A nanobody against a Marinilabiliaceae transporter

A tryptophan at the end of a loop, just where the chain enters a β-strand, was the landmark of this binding site. The target was a Marinilabiliaceae protein annotated as a transporter, possibly just one domain of it, and the binder was a nanobody. Structures and outcomes alike were computed rather than measured, with each change judged from its predicted interface.

Target sequence: MQQRMVLLMGMFFWMVTAQAQQLDAEVMLQEVNKARGQKCKCGHERQSAAPALVWDEKLERAAQRHADDMARKNFFSHTGSDKSTVSSRVDKEKFVWMLVGENLADGYKNEADVVAGWITSPGHCKNIMNPEFTHMGVAVSKDGRYWVQVFATPME

Starting nanobody: EVQLVESGGGLVQPGGSLRLSCVGSGRIFSSLEVGWYRQAPGQEPEFLARIVGRDPTDYADSVKGRFTISRDLAKSTVYLQMDYLKPEDTAVYYCNAGTRGRFRKAWGQGTQVTVSS

Co-folded model of the target and the binder:
Amino acid sequence: MQQRMVLLMGMFFWMVTAQAQQLDAEVMLQEVNKARGQKCKCGHERQSAAPALVWDEKLERAAQRHADDMARKNFFSHTGSDKSTVSSRVDKEKFVWMLVGENLADGYKNEADVVAGWITSPGHCKNIMNPEFTHMGVAVSKDGRYWVQVFATPME
Amino acid sequence: EVQLVESGGGLVQPGGSLRLSCVGSGRIFSSLEVGWYRQAPGQEPEFLARIVGRDPTDYADSVKGRFTISRDLAKSTVYLQMDYLKPEDTAVYYCNAGTRGRFRKAWGQGTQVTVSS
Repeated sequence: MQQRMVLLMGMFFWMVTAQAQQLDAEVMLQEVNKARGQKCKCGHERQSAAPALVWDEKLERAAQRHADDMARKNFFSHTGSDKSTVSSRVDKEKFVWMLVGENLADGYKNEADVVAGWITSPGHCKNIMNPEFTHMGVAVSKDGRYWVQVFATPME
Repeated sequence: EVQLVESGGGLVQPGGSLRLSCVGSGRIFSSLEVGWYRQAPGQEPEFLARIVGRDPTDYADSVKGRFTISRDLAKSTVYLQMDYLKPEDTAVYYCNAGTRGRFRKAWGQGTQVTVSS
């Protein structure tokens, strides 16, 4: 087999794996802020519209580590396999906070679907609609299965 | 809710020492994780040290060997002993407290430390 054919097969394999594992942060932020921008009910509790969140790369990295932990160790929990919590995962990224929160999801195929799923769950909906949060980061595990949404309000 | 008050800041020469105090209110203060942070103008806040119970658990690399966190449970006070102070240590110093793994922390109002000749 010629080296040219090996290179073409290698590039094809690389492109397929890269496409399968990408979260679109702009779409995710738009879907979440669309939900926050309208009053709604979380279960039976009314929620006012809340200000838009801004994306934060430190929160995204905290989310990514937990999403990949759940995929690698095949579990679904707010508690990491190392006993970490959302607060300790955010601390590790050196985000100094006064408030944090987390939503998890399993098995959604895109950003709009996972946000819709969270809104139908009262506890997750309350996190999304909480006006005290100002920042967000979201990740999906490399296998595309586990979604982690991290919220925070900086100390400042 | 826990309320925190920092004190002990001031003006000090390079090479000098200060001891900061973080006084906490409420019965649960002795069980809370307490941390010290600082923020210089135009900078993000920086973690310095953490204590759980009487056990210091973490120090930032920037202050290891110079700063010591400790706790007096009877006085409901956490201290930050700062030795060999440098001009780059100039900042507002804050303490915080919270239950490990909880979603919200209480913060004090801060105390100014200025290291200048």

Numbering runs sequentially along each chain, not by an antibody scheme. The tryptophan was target W97, between V96 and the strand M98, L99 and V100. Binder CDR3 residues F103 and K105 formed backbone hydrogen bonds with that strand, while framework residues Y37, P45, Y94 and W107 covered target V96 and M155. Each step altered the baseline, meaning the best design so far, and swaps always name binder residues.

1. R50N/R104K changed two arginines. Binder R50, in CDR2, grazed target D91, while R104, in CDR3, lay against target L99 and formed a salt bridge with E132. Predicted affinity fell sharply, and the baseline stayed. The variant could not be placed reliably. Lysine keeps the charge but lacks arginine's reach and broad hydrogen-bonding head, which may have mattered, though either swap could have been responsible.

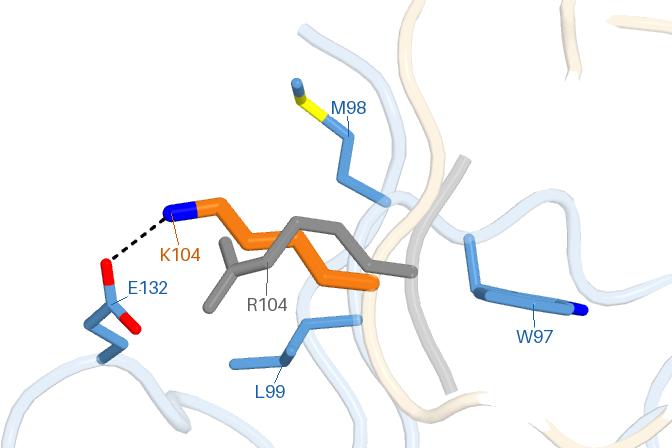
R104K near target W97, M98, L99 and E132, with the old side chain in gray, the new one in orange and target residues in blue. The close-ups each come from a single predicted structure, whose polar contacts are dashed; some don't hold up in repeat predictions, and the text doesn't count them.

2. G98D/K105R fell within CDR3. Binder G98 had no lasting contact, while K105 rested on target W97 and bonded to the M98 backbone. The variant was predicted to associate more readily and became the baseline. R105 kept those contacts, packed against M98 and added a salt bridge to target D91, whereas binder D98 only brushed W97. Arginine's reach to the acid was a plausible cause, but the swaps were not separated.

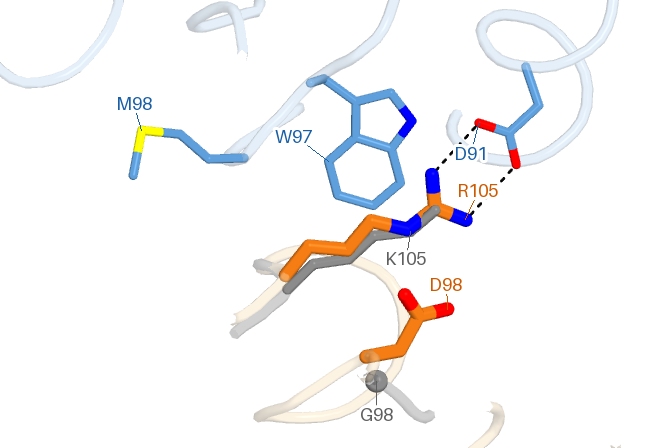
K105R and G98D with target D91, W97 and M98.

3. R104L replaced the arginine that touched target L99 and E132. Following this swap, the binder was expected to bind far less tightly, and it was set aside. Leucine still met L99, but the salt bridge vanished and the binder shifted on the target. Hydrophobic contact alone was apparently too little here.

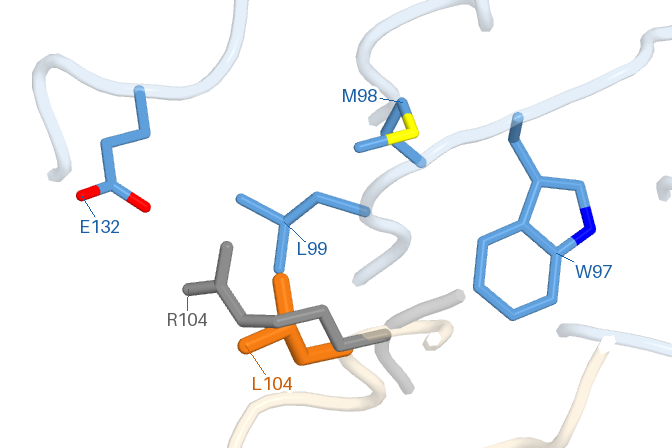
R104L with target W97, M98, L99 and E132.

4. R105E reversed the charge of the residue that paired with target D91 and lay over W97 and M98. With it in place, the binder greatly underperformed the baseline in the prediction. No dependable binding arrangement emerged. Glutamate probably exchanged an attraction to D91 for a repulsion.

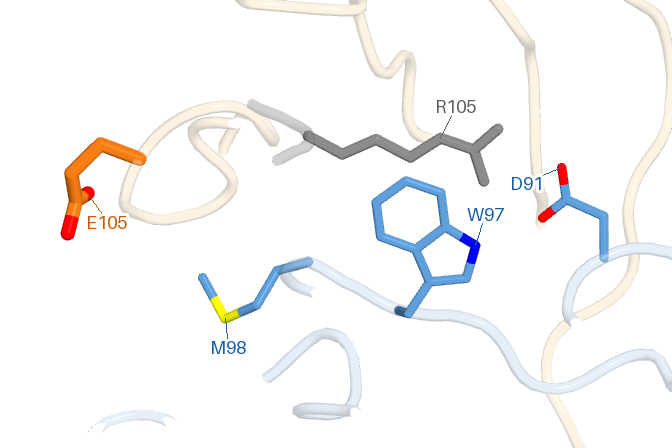
R105E overlaid on the earlier design's pose, with target D91, W97 and M98.

5. R50G/R102N removed binder R50, by now salt-bridged to target D91, and CDR3 residue R102, which skimmed target T85, S87, W97 and V100. After these swaps, the modelled binder likely bound more loosely, so neither was kept. G50 made no stable contact, and N102 gained a backbone hydrogen bond to S87. That bond may not have repaid the lost salt bridge, or asparagine itself may have fitted poorly.

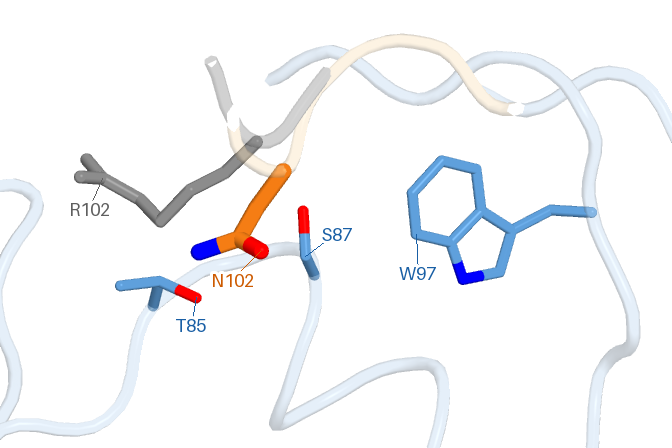
R102N with target T85, S87 and W97.

6. R102G stripped away that same lightly engaged side chain at 102. Predicted affinity improved, and this became the baseline. Glycine stayed in slight contact with target S87, W97 and V100, and binder P45 regained a contact with target M155 seen in the starting design. Less bulk or a freer backbone may have let CDR3 settle against the strand.

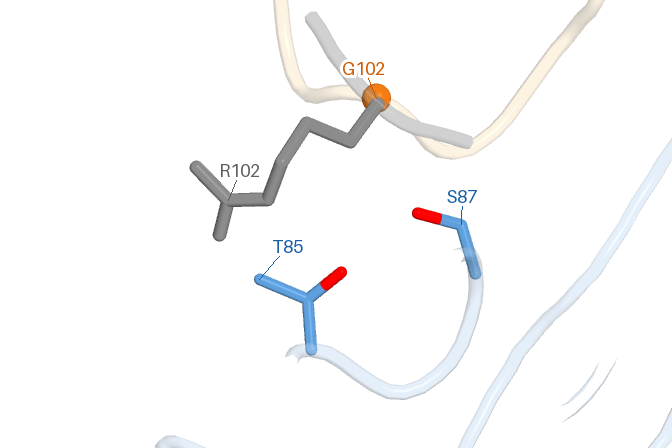
R102G with target T85 and S87.

7. R104K/R105A altered both the arginine at target L99 and E132 and the one at D91 and W97. The variant was predicted to associate far less readily and was dropped. It found no convincing position on the target. Alanine could not reach D91 and lysine may have been a poor partner for E132, but their separate costs were unknown.

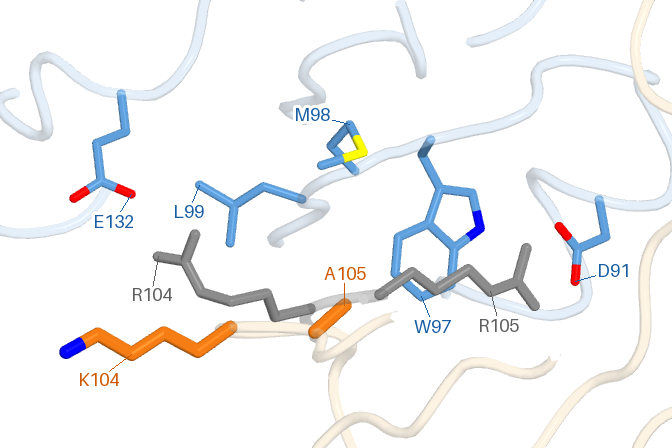
R105A and R104K with target D91, W97, M98, L99 and E132.

8. D58K reversed a CDR2 charge that had no regular contact with the target. Following it, the binder was expected to bind about as tightly as the baseline, which was retained. The lysine found no partner either, and binder P45 slipped off target M155. This position probably lay too far from the interface for its charge to count.

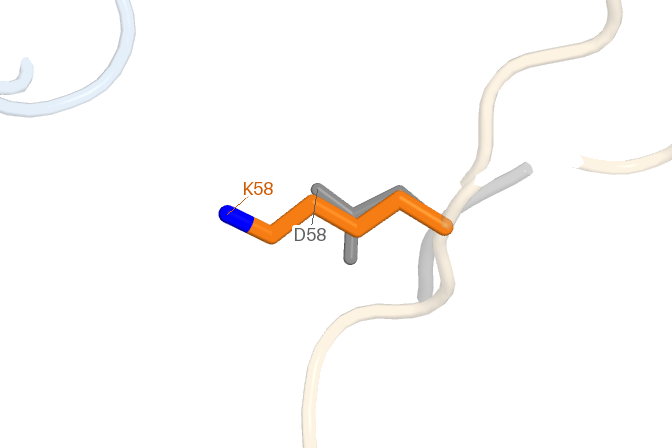
D58K, with no target residue close enough to draw.

9. F103T/R105M replaced binder F103, which packed against target V86 and V100, and R105, the partner of D91 and W97. With both in place, the computed binding was far poorer than the baseline's, and they were discarded. T103 held V100 but lost V86, while M105 covered W97 and M98 without a salt bridge. Both backbone bonds to the strand survived and binder G102 gained one to target S87, suggesting that backbone bonding could not make up for the missing side-chain contacts.

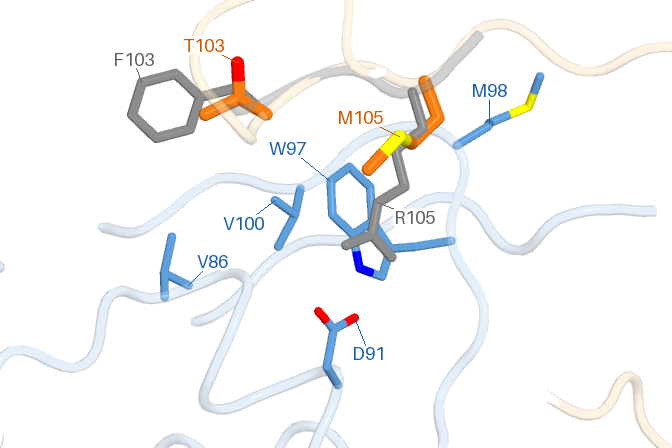
F103T and R105M with target V86, D91, W97, M98 and V100.

10. R50Y/R104L exchanged the arginines bridging to target D91 and E132, respectively. After this pair, the modelled binder likely bound much more loosely, and the baseline stood. No trustworthy complex formed. R104L had been very costly alone, so the tyrosine need not have been at fault.

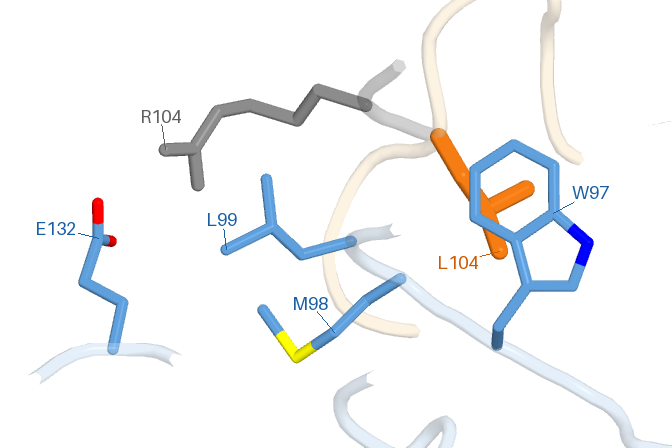
R104L overlaid on the earlier design's pose, with target W97, M98, L99 and E132.

11. F103I put a branched aliphatic side chain in place of the ring that touched target V86 and V100. Predicted affinity stayed about as it was, and F103 was kept. Isoleucine lost V86 but preserved both packing and backbone bonding with V100, and binder G102 gained a backbone hydrogen bond to target S87. The ring thus seemed dispensable, which pointed toward R105M as the larger cost in step 9, although threonine was never tried alone.

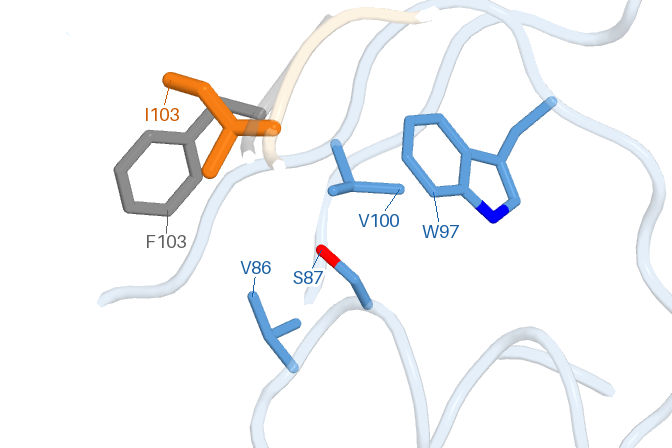
F103I with target V86, S87, W97 and V100.

12. R50P/R104Y again replaced the binder's partners for target D91 and for L99 and E132. The variant was predicted to associate much less readily and was not kept. Its placement was too uncertain to read contacts from. Tyrosine offered E132 no positive charge, and proline may also have strained the binder's backbone.

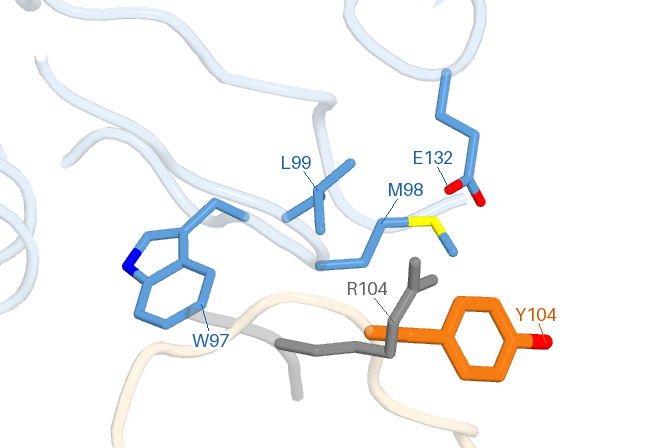
R104Y overlaid on the earlier design's pose, with target W97, M98, L99 and E132.

13. E33P/R100D changed binder E33 in CDR1 and binder R100 in CDR3, neither in steady contact with the target. Following these swaps, the binder was expected to bind more tightly, and it became the baseline. The new residues made no steady contact either, while binder P45 lost target M155 and R50 lost its salt bridge to D91. The contacts did not explain the gain, though a change in loop shape was possible.

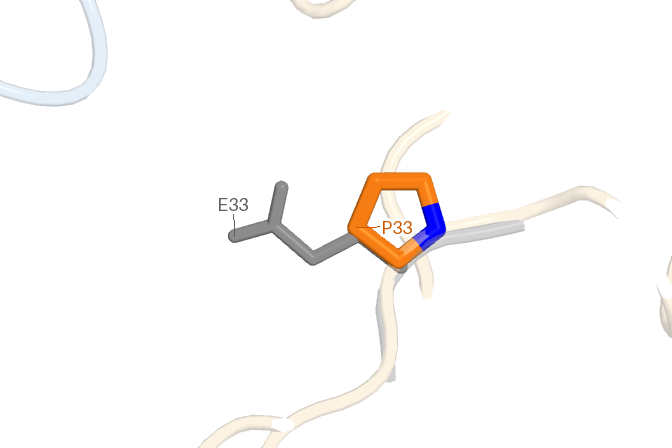
E33P, with no target residue close enough to draw.

14. F103Y/R104L changed the ring on target V86 and V100 and the arginine on L99 and E132. With them in place, the binder fell far short of the baseline in the prediction and was set aside. Y103 reproduced the phenylalanine's contacts, whereas L104 only grazed W97, M98 and L99. As in step 3, losing the bridge to E132 was the likely cause.

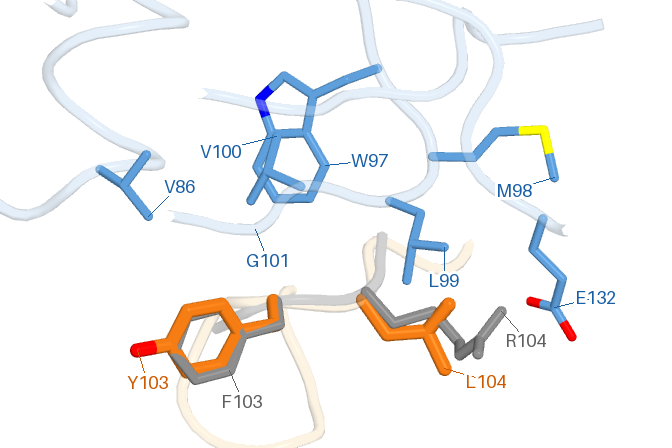
F103Y and R104L with target V86, W97, M98, L99, V100 and E132.

15. G102M/R105M replaced the glycine lying lightly against target S87, W97 and V100, and the arginine at D91, W97 and M98. After these swaps, the modelled binder likely bound far more loosely, and neither was carried forward. It had no well-defined position on the target. Renewed bulk at 102 and lost charge at 105 could each have contributed.

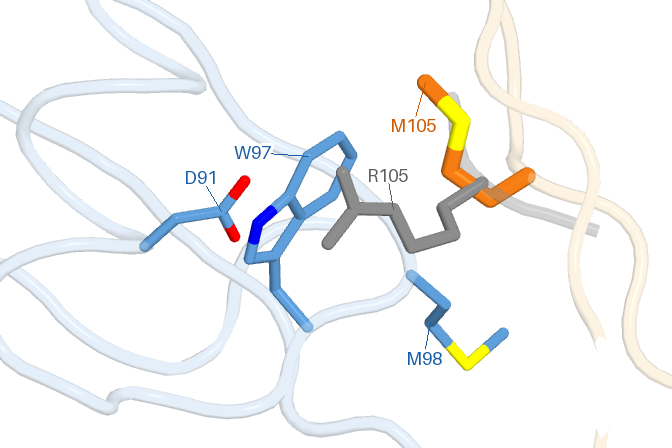
R105M overlaid on the earlier design's pose, with target D91, W97 and M98.

16. F103M/R104Q again altered the residues facing target V86 and V100, and L99 and E132. Predicted affinity dropped steeply, leaving the baseline unchanged. M103 maintained the phenylalanine's contacts, and binder G102 gained a backbone hydrogen bond to target S87. Q104 touched L99 but not E132, suggesting that a neutral polar side chain could not stand in for arginine.

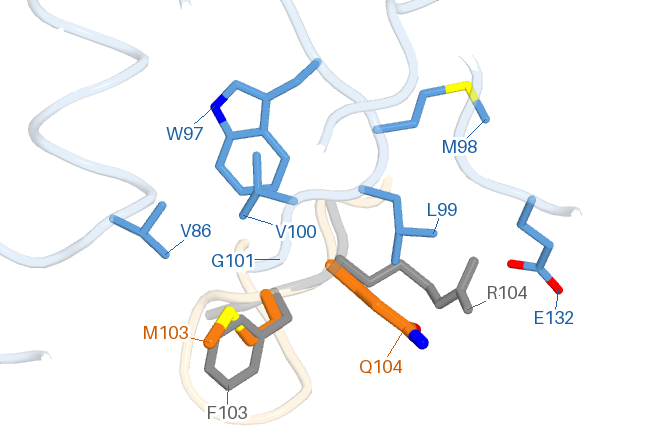
F103M and R104Q with target V86, W97, M98, L99, V100 and E132.

The best design came from step 13 and carried E33P/G98D/R100D/R102G/K105R. Its interface was confidently modelled, and its predicted binding was far better than that of the starting nanobody.

Final nanobody: EVQLVESGGGLVQPGGSLRLSCVGSGRIFSSLPVGWYRQAPGQEPEFLARIVGRDPTDYADSVKGRFTISRDLAKSTVYLQMDYLKPEDTAVYYCNADTDGGFRRAWGQGTQVTVSS

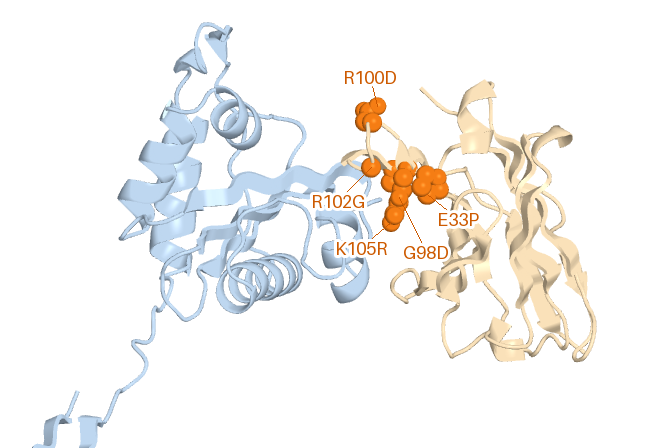
The final complex, with the target in pale blue, the binder in pale orange and the side chains that differ from the start as orange spheres.

The predictions favored a CDR3 that paired backbone to backbone with target M98 and V100 and presented two arginines: R104 across L99 to E132, and R105 across W97 and M98 to D91. Binder position 103 suited a hydrophobic side chain against target V100, with phenylalanine and isoleucine about equal, and glycine did best of the residues tried at 102. Around this core, binder Y37, P45, Y94 and W107 covered target V96 and M155, W107 bonded to the W97 backbone, and binder E44 paired with target K58, although these framework positions were never varied.

The changes to avoid were any replacement of R104 and an acidic or neutral residue at 105. Every variant carrying one was predicted to bind far worse, including those with lysine at 104, although only R104L and R105E were tested alone.